Substitutions in a minibinder against a Streptomyces HTH iclR-type domain-containing protein

The target was an HTH iclR-type domain-containing protein from Streptomyces.

Target sequence: MSRAVSESGLSRHAVRTWERLAEAGAEGVEVAELTVAVGFRRSTVLGHLKGLAELGLAEDHEGVWRATGPAEGAAAREGVGASAGSVS

Starting minibinder sequence: GIYEDEDGNYIATVEEKGDKLIATIYDKKTKKTVVIDMIRRGNAYLTDHPVLGYVEAFVLEPDEKPDITGQRVNINIDDKNGDEYRFEFILISQ

In silico complex, binder last:
């Protein structure tokens, strides 16, 4: 998941904003709540969201934003590594 | 254009030249000036500044979204020590 996003040419700040947006899941999050969570100025968060939307990684639904896009297929097997750590 | 941060502490002179953004920031209190020469990446301008650290800038137009009411240049700096600086500059002279 995060590899595909980081390879899209986004700043590491925009990636952080996307990660917080993705944590909100399908319910999404309003800009004001997202702004508090990431610690950027509101207009910076709007800039991040615009760039993400242009790349198909975010959508606005009447003021509620959620993460979208092609990343769902890239990280199908990531859970295996976390489980292996507990065996040792 | 010429911009001032919301608190009135800094003046930024900002020029776009092709894929570059050059911001000259004057600190009114210390009387010091810094120049930040950035390269466009997607919808932002970025650089690893030798003194300031990681710098991200947005040139934000007022009529792109209802929530952006004036032309702004936002500058986000993460310095080498991990300290974070978040500036919002508002156009005061074209």
């Amino acid at each position: 998941m995060s590899r595909a996003v980081s390879e899209s040419g986004l700043s590491r700040h925009a990636v952080r904003t996307w990660e917080r947006l993705a944590e909100a899941g399908a319910e999404g999050v309003e800009v004001a709540e997202l702004t508090v969570a990431v610690g950027f100025r509101r207009s910076t968060v709007l800039g991040h969201l615009k760039g993400l939307a242009e790349l198909g990684l975010a959508e606005d639904h009447e003021g509620v934003w959620r993460a979208t896009g092609p990343a769902e297929g890239a990280a199908a097997r990531e859970g295996v590594g976390a489980s292996a750590g507990s065996v040792s | 254009g010429i911009y001032e941060d919301e608190d009135g502490n800094y003046i930024a002179t900002v020029e776009e030249k092709g894929d570059k953004l050059i911001a000259t920031i004057y600190d009114k209190k210390t009387k010091k000036t810094v120049v930040i020469d950035m390269i466009r990446r997607g919808n932002a301008y970025l650089t690893d500044h030798p003194v300031l650290g990681y710098v991200e800038a947005f040139v934000l137009e007022p009529d792109e979204k209802p929530d952006i009411t004036g032309q702004r240049v936002n500058i986000n700096i993460d310095d080498k020590n991990g300290d974070e600086y978040r500036f919002e500059f508002i156009l005061i002279s074209q």

All structures and binding changes were predicted by a computational model, and none was measured.

Step 1 combined Phe58 to Gln with Asp78 to Glu in the binder. Relative to the starting design, the pair was predicted to bind far worse. Phe58, on strand 6, had rested against the target's helical residues Thr44, Gly47 and His48, while Asp78, on strand 7, had touched and hydrogen bonded to target His13. The variant could not be placed reliably on the target, and neither substitution could be blamed alone. The starting sequence remained the working design.

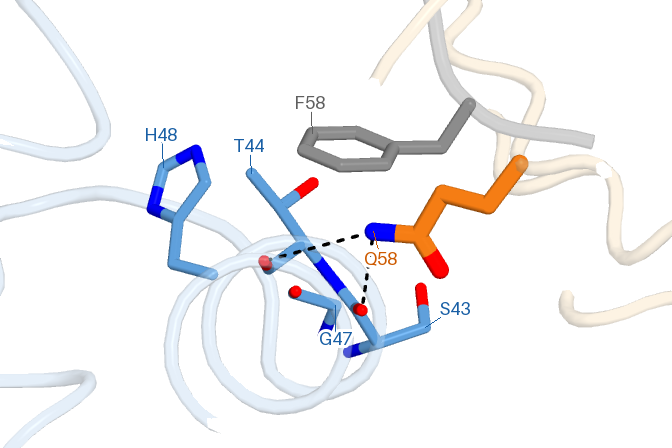
Phe58 to Gln near target Ser43, Thr44, Gly47 and His48, with the old side chain gray, the new one orange and target residues blue. Dashes in these pictures mark polar contacts in a single prediction; a bond that most other predictions lack is treated as absent in the text.

In step 2, the sequence containing Leu60 to Glu and Asn76 to Tyr bound more loosely in the model. Leu60, on strand 6, had leaned on target Ser43. Asn76, on strand 7, had met target Phe40 and hydrogen bonded to Thr44. The new contacts were too uncertain to read, so either the added charge or the larger ring could have been responsible. Both were dropped.

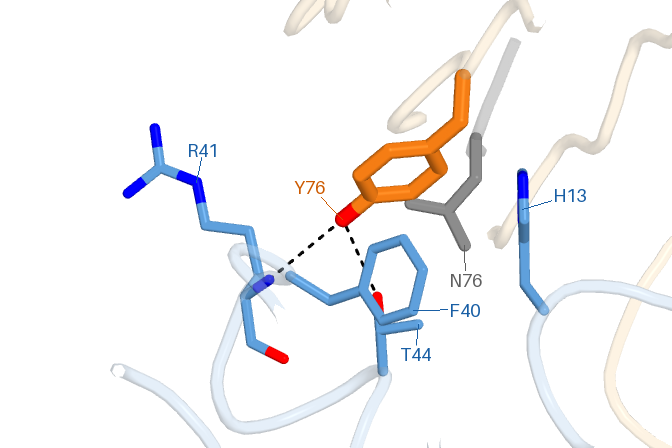
Asn76 to Tyr beside target His13, Phe40, Arg41 and Thr44.

Step 3 changed Gly42 to Phe. The predicted hold on the target became tighter. The glycine, in a binder loop, had made no lasting contact, whereas the phenyl ring settled against target Leu10, Gly51 and Leu55. Two leucines and a glycine offer a largely nonpolar surface with room for a side chain, and covering it probably accounted for the gain. Phe42 entered the working design.

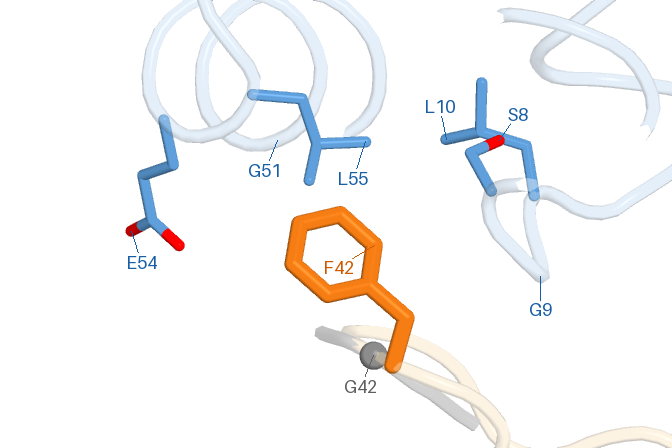
Gly42 to Phe with target Leu10, Gly51, Glu54 and Leu55.

Step 4 was Glu88 to Asp, on strand 8. Compared with the working design, it was expected to bind far worse. Glutamate had formed a salt bridge with target Arg41 and a hydrogen bond to Ser43, and aspartate made both as well. The contacts therefore did not explain the loss, although a side chain shorter by one methylene may have reached the same partners with poorer geometry. Glu88 stayed.

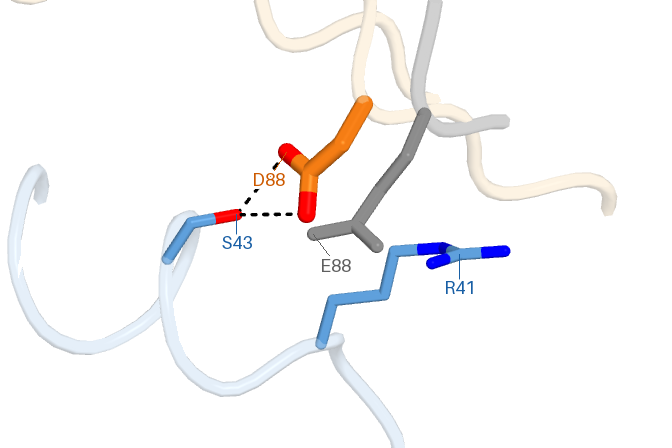
Glu88 to Asp next to target Arg41 and Ser43.

The step 5 sequence, containing Glu88 to Tyr, was modelled as binding much more loosely. The ring lay against target Arg41 but supplied neither the salt bridge nor the hydrogen bond to Ser43. Farther away, binder Tyr54 lost contact with target His13, and binder Glu56 lost its hydrogen bonds to target His13 and His48. Together with the aspartate result, this suggested that the site suited glutamate's particular length and polar end. The substitution was rejected.

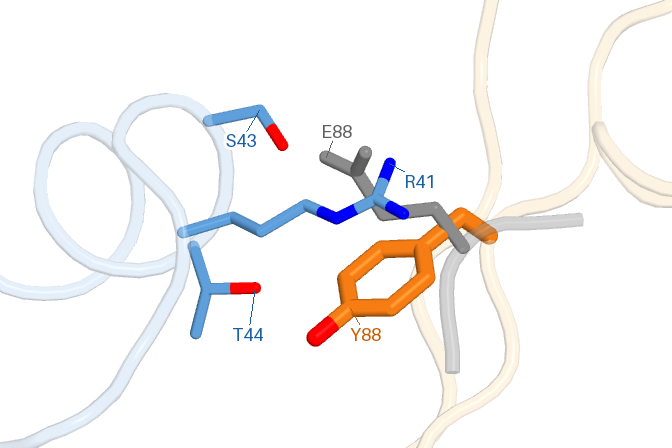
Glu88 to Tyr with target Arg41, Ser43 and Thr44.

Step 6 changed Glu56 to Arg and Asn76 to Met. The computed hold was far looser. Glu56, on strand 6, had hydrogen bonded to target Ser11, His13 and His48, and Asn76 had touched target Phe40. No dependable arrangement emerged for the variant. A long, positive hydrogen bond donor would plausibly suit that cluster less well than a carboxylate, but its effect could not be separated from the methionine's. Neither was kept.

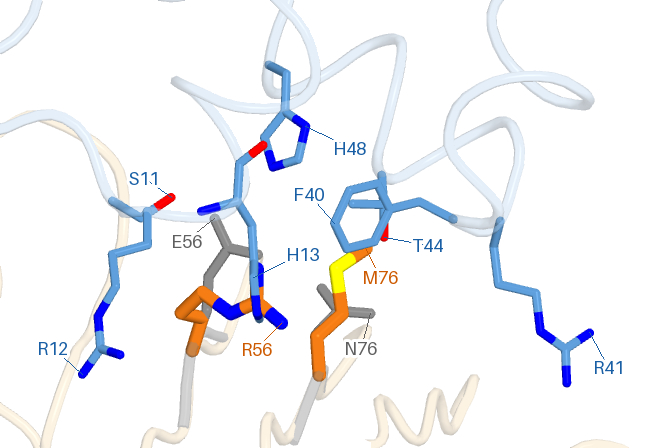
Glu56 to Arg and Asn76 to Met, laid onto the earlier design's pose, with target Ser11, His13, Phe40, Thr44 and His48.

Step 7 was Phe58 to Leu. Relative to the working design, it was predicted to bind better. Where the ring had touched target Thr44, Gly47 and His48, leucine met only Thr44. Binder Asn43 also lost its hydrogen bond to the backbone of target Gly47, and binder Arg86 its backbone hydrogen bond to target Arg41. These losses did not account for an improvement, though leucine may have fitted more comfortably against the helix while remaining nonpolar. Leu58 was carried forward.

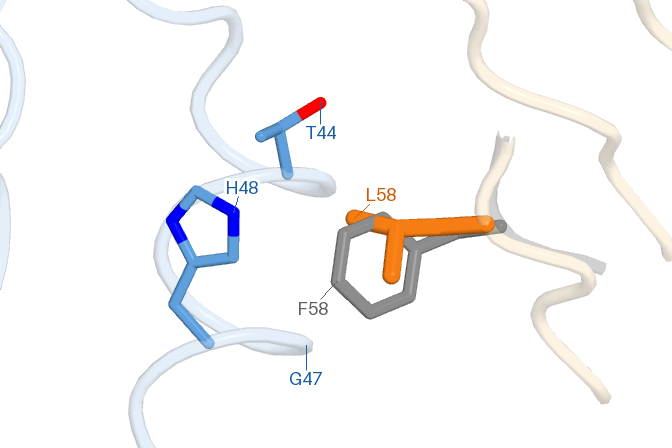
Phe58 to Leu beside target Thr44, Gly47 and His48.

In step 8, the sequence containing binder Arg41 to Lys bound with about the same predicted tightness. Both side chains, on strand 4, only grazed target Gly9. Exchanging one long, positive residue for another at so marginal a contact apparently mattered little, and the binder kept its arginine.

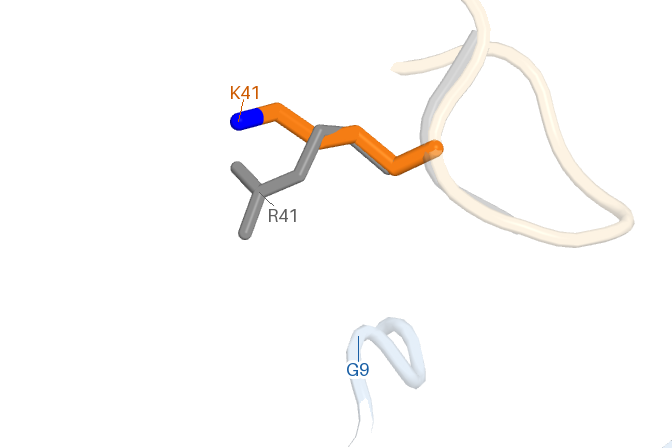
Binder Arg41 to Lys near target Gly9.

Step 9 changed Phe42 to Glu. The modelled hold loosened. Glutamate still touched target Leu10 and Leu55, but exchanged Gly51 for Gly9, with which it formed a hydrogen bond between backbones. Neighbouring binder Asn43 gained contact with target Leu10 and hydrogen bonds to Ser11. The added polar interactions probably could not repay the cost of putting a charge where a ring had covered leucines. Phe42 was retained.

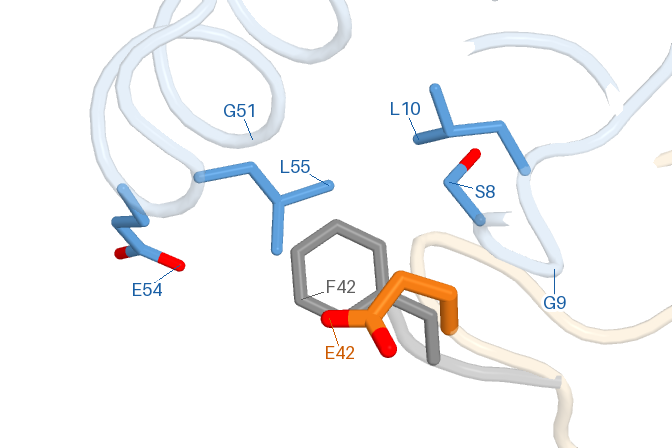
Phe42 to Glu with target Gly9, Leu10, Gly51 and Leu55.

Step 10 was Tyr54 to Asp, on strand 6. Against the working design, it was expected to bind worse. Tyrosine had lain along target Arg12 and His13 and hydrogen bonded to the Arg12 backbone. Aspartate replaced all this with a salt bridge to Arg12. Binder Glu56 lost its hydrogen bond to target His13, while binder Arg86 regained its backbone bond to target Arg41. The ring's broad contact seemed worth more than the charge pair, and Tyr54 stayed.

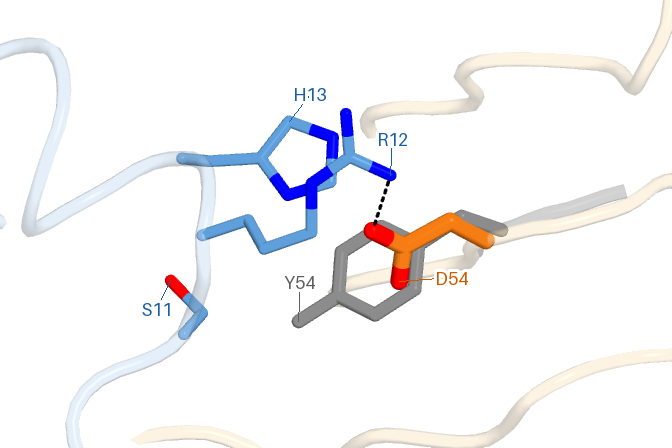
Tyr54 to Asp beside target Ser11, Arg12 and His13.

The step 11 sequence, containing Leu60 to Tyr, was computed to bind more loosely. Leucine had sat against target Ser43, and tyrosine met Gly47 instead, a turn farther along the helix. The larger side chain may have been unable to occupy the space beside Ser43. Leu60 was kept.

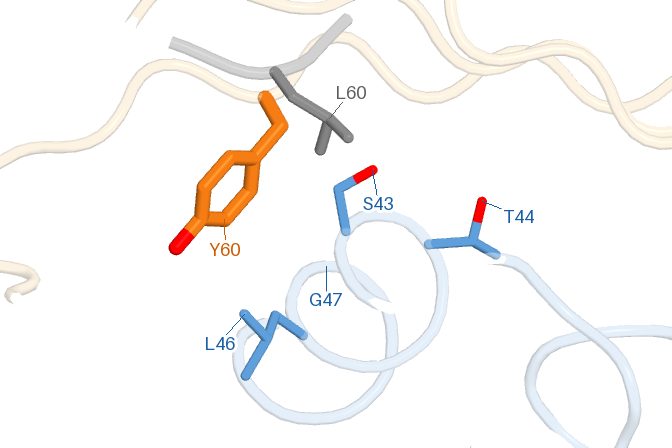
Leu60 to Tyr with target Ser43, Thr44, Leu46 and Gly47.

Step 12 changed Ala23 to Leu and Leu58 to Val. The predicted hold was much looser. Position 23, on strand 3, had no persistent target contact in either form. Valine gave up leucine's contact with target Thr44 and merely brushed His48, and binder Asp78 lost a salt bridge to target Arg16. Valine may have been too short, but extra bulk at position 23 could also have disturbed the binder's fold. The pair was discarded.

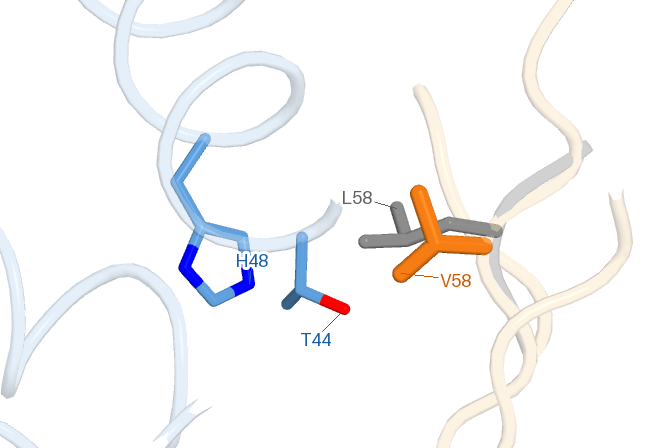
Leu58 to Val near target Thr44 and His48.

Step 13 paired binder Arg41 to Gln with Asn76 to Tyr. Relative to the working design, the pair was predicted to bind worse. Glutamine made fuller contact with target Gly9 and hydrogen bonded to its backbone. Tyrosine kept asparagine's contacts with target His13 and Phe40, reached Thr44, and hydrogen bonded to that threonine and the target's Arg41 backbone. However, binder Tyr54 and Glu56 lost hydrogen bonds to the target's Arg12 backbone and His48, respectively, and binder Asp78 no longer rested on target His13. The local gains may have come at the expense of the surrounding fit, though neither substitution was isolated. Both were dropped.

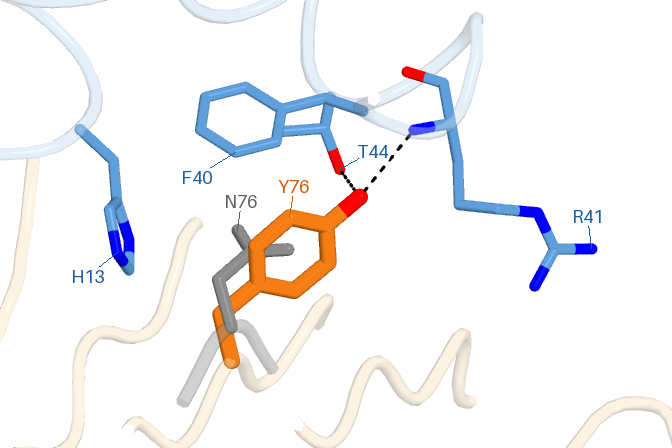
Asn76 to Tyr among target His13, Phe40, Arg41 and Thr44.

In step 14, the sequence containing Glu61 to Phe and Lys65 to Phe bound more tightly in the model. Neither original loop residue had engaged the target consistently. Phe61 did not either, but Phe65 lay across target Leu46, Gly47 and Lys50, where a ring could cover the leucine and the lysine's hydrocarbon stem. Binder Glu64 also came against target Lys50, and binder Asp67 formed a salt bridge with target Arg42. The contacts pointed toward Phe65, although Phe61 might have helped by shaping the loop. Both joined the working design.

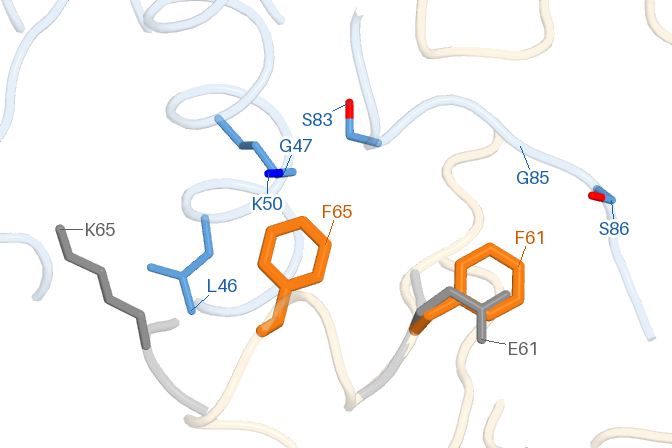
Lys65 to Phe and Glu61 to Phe, with the old binder laid onto the new pose, near target Leu46, Gly47 and Lys50.

Step 15 changed Leu58 to Gly and Phe61 to Pro. The computed hold became looser. Glycine lost the contact with target Thr44, position 61 remained disengaged, and the binder shifted. Its Phe42 moved from target Gly51 and Leu55 toward Gly9, and its Leu46 left target Ser11. A new salt bridge from binder Asp7 to target Arg41 and a hydrogen bond from binder Asn43 to the target's Ser11 backbone did not compensate. A gap at position 58 or a loop constrained by proline could have caused the movement. Neither substitution was kept.

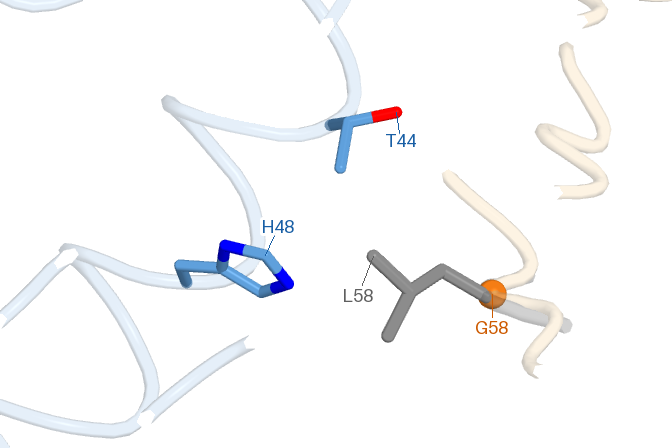
Leu58 to Gly beside target Thr44 and His48.

Step 16 was Glu84 to Ser, on strand 8. Compared with the working design, it was expected to bind about the same. Glutamate had formed a salt bridge with target Arg16, while serine found no regular partner. The bridge may have added little because binder Asp78 also paired with that arginine in the working design. Glu84 was left in place.

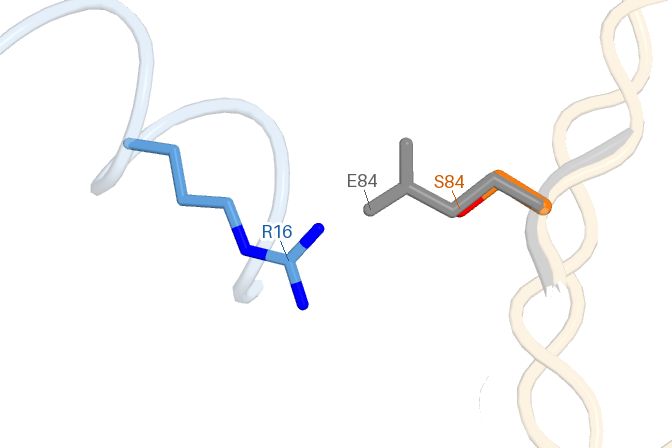
Glu84 to Ser near target Arg16.

The step 17 sequence, containing Arg86 to Gly, bound with essentially unchanged tightness in the prediction. This strand 8 arginine had rested on target Phe40 and Arg41, close to the like charge of target Arg16. Glycine made only a backbone hydrogen bond to target Arg41. Binder Glu88 went from a salt bridge to simple contact with that residue, binder Asn76 traded target Phe40 for His13, and binder Glu56 lost its hydrogen bond to target His13 while settling against His48. Relief of charge repulsion may have offset the losses. The substitution was not carried forward.

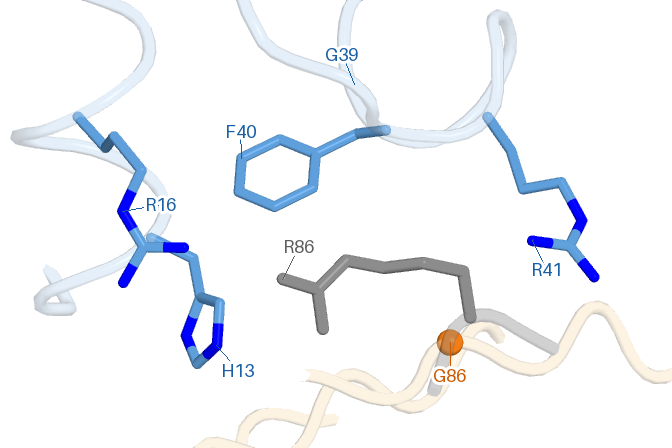
Arg86 to Gly with target His13, Arg16, Phe40 and Arg41.

The best design of the series carried Gly42 to Phe, Phe58 to Leu, Glu61 to Phe and Lys65 to Phe. It was predicted to bind far better than the start, and its interface was modelled with confidence.

Final sequence: GIYEDEDGNYIATVEEKGDKLIATIYDKKTKKTVVIDMIRRFNAYLTDHPVLGYVEALVLFPDEFPDITGQRVNINIDDKNGDEYRFEFILISQ

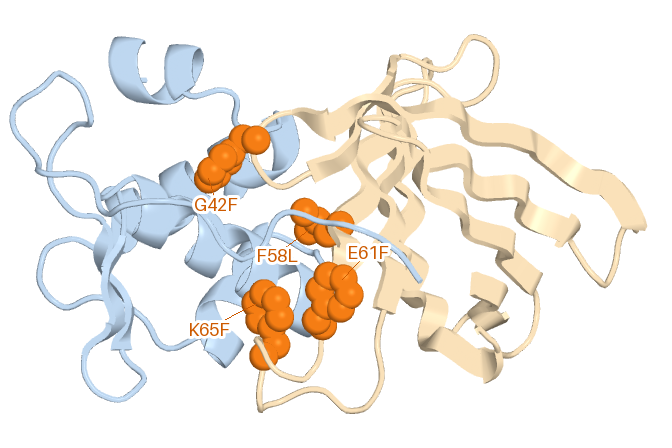
The whole final complex, with the target pale blue, the binder pale orange and the side chains that differ from the start as orange spheres.

The predictions favored a binder that laid nonpolar side chains along the target helix running from Arg42 to Leu55. Binder position 42 did better with phenylalanine than with glycine or glutamate, covering target Leu10, Gly51 and Leu55. Leucine outperformed an aromatic ring at both 58 and 60, against target Thr44 and Ser43. Phe65, tested only together with Phe61, extended the interface over target Leu46, Gly47 and Lys50.

On the polar side, the predictions favored binder Glu88 facing target Arg41 and Ser43, and binder Tyr54 against target Arg12 and His13. Paired substitutions gave less direct support for keeping binder Glu56, Asn76 and Asp78 around target Ser11, His13, Phe40 and His48. Binder positions 41, 84 and 86 tolerated the single replacements tried. The choices to avoid were aspartate or tyrosine at 88, an acid at 42 or 54, and tyrosine at 60. Glutamine, valine or glycine at 58 and bulkier residues at 76 were also disfavored, though only tested in pairs. Side chains that fitted the surface while preserving neighbouring contacts appeared to matter more to predicted binding than extra hydrogen bonds or salt bridges.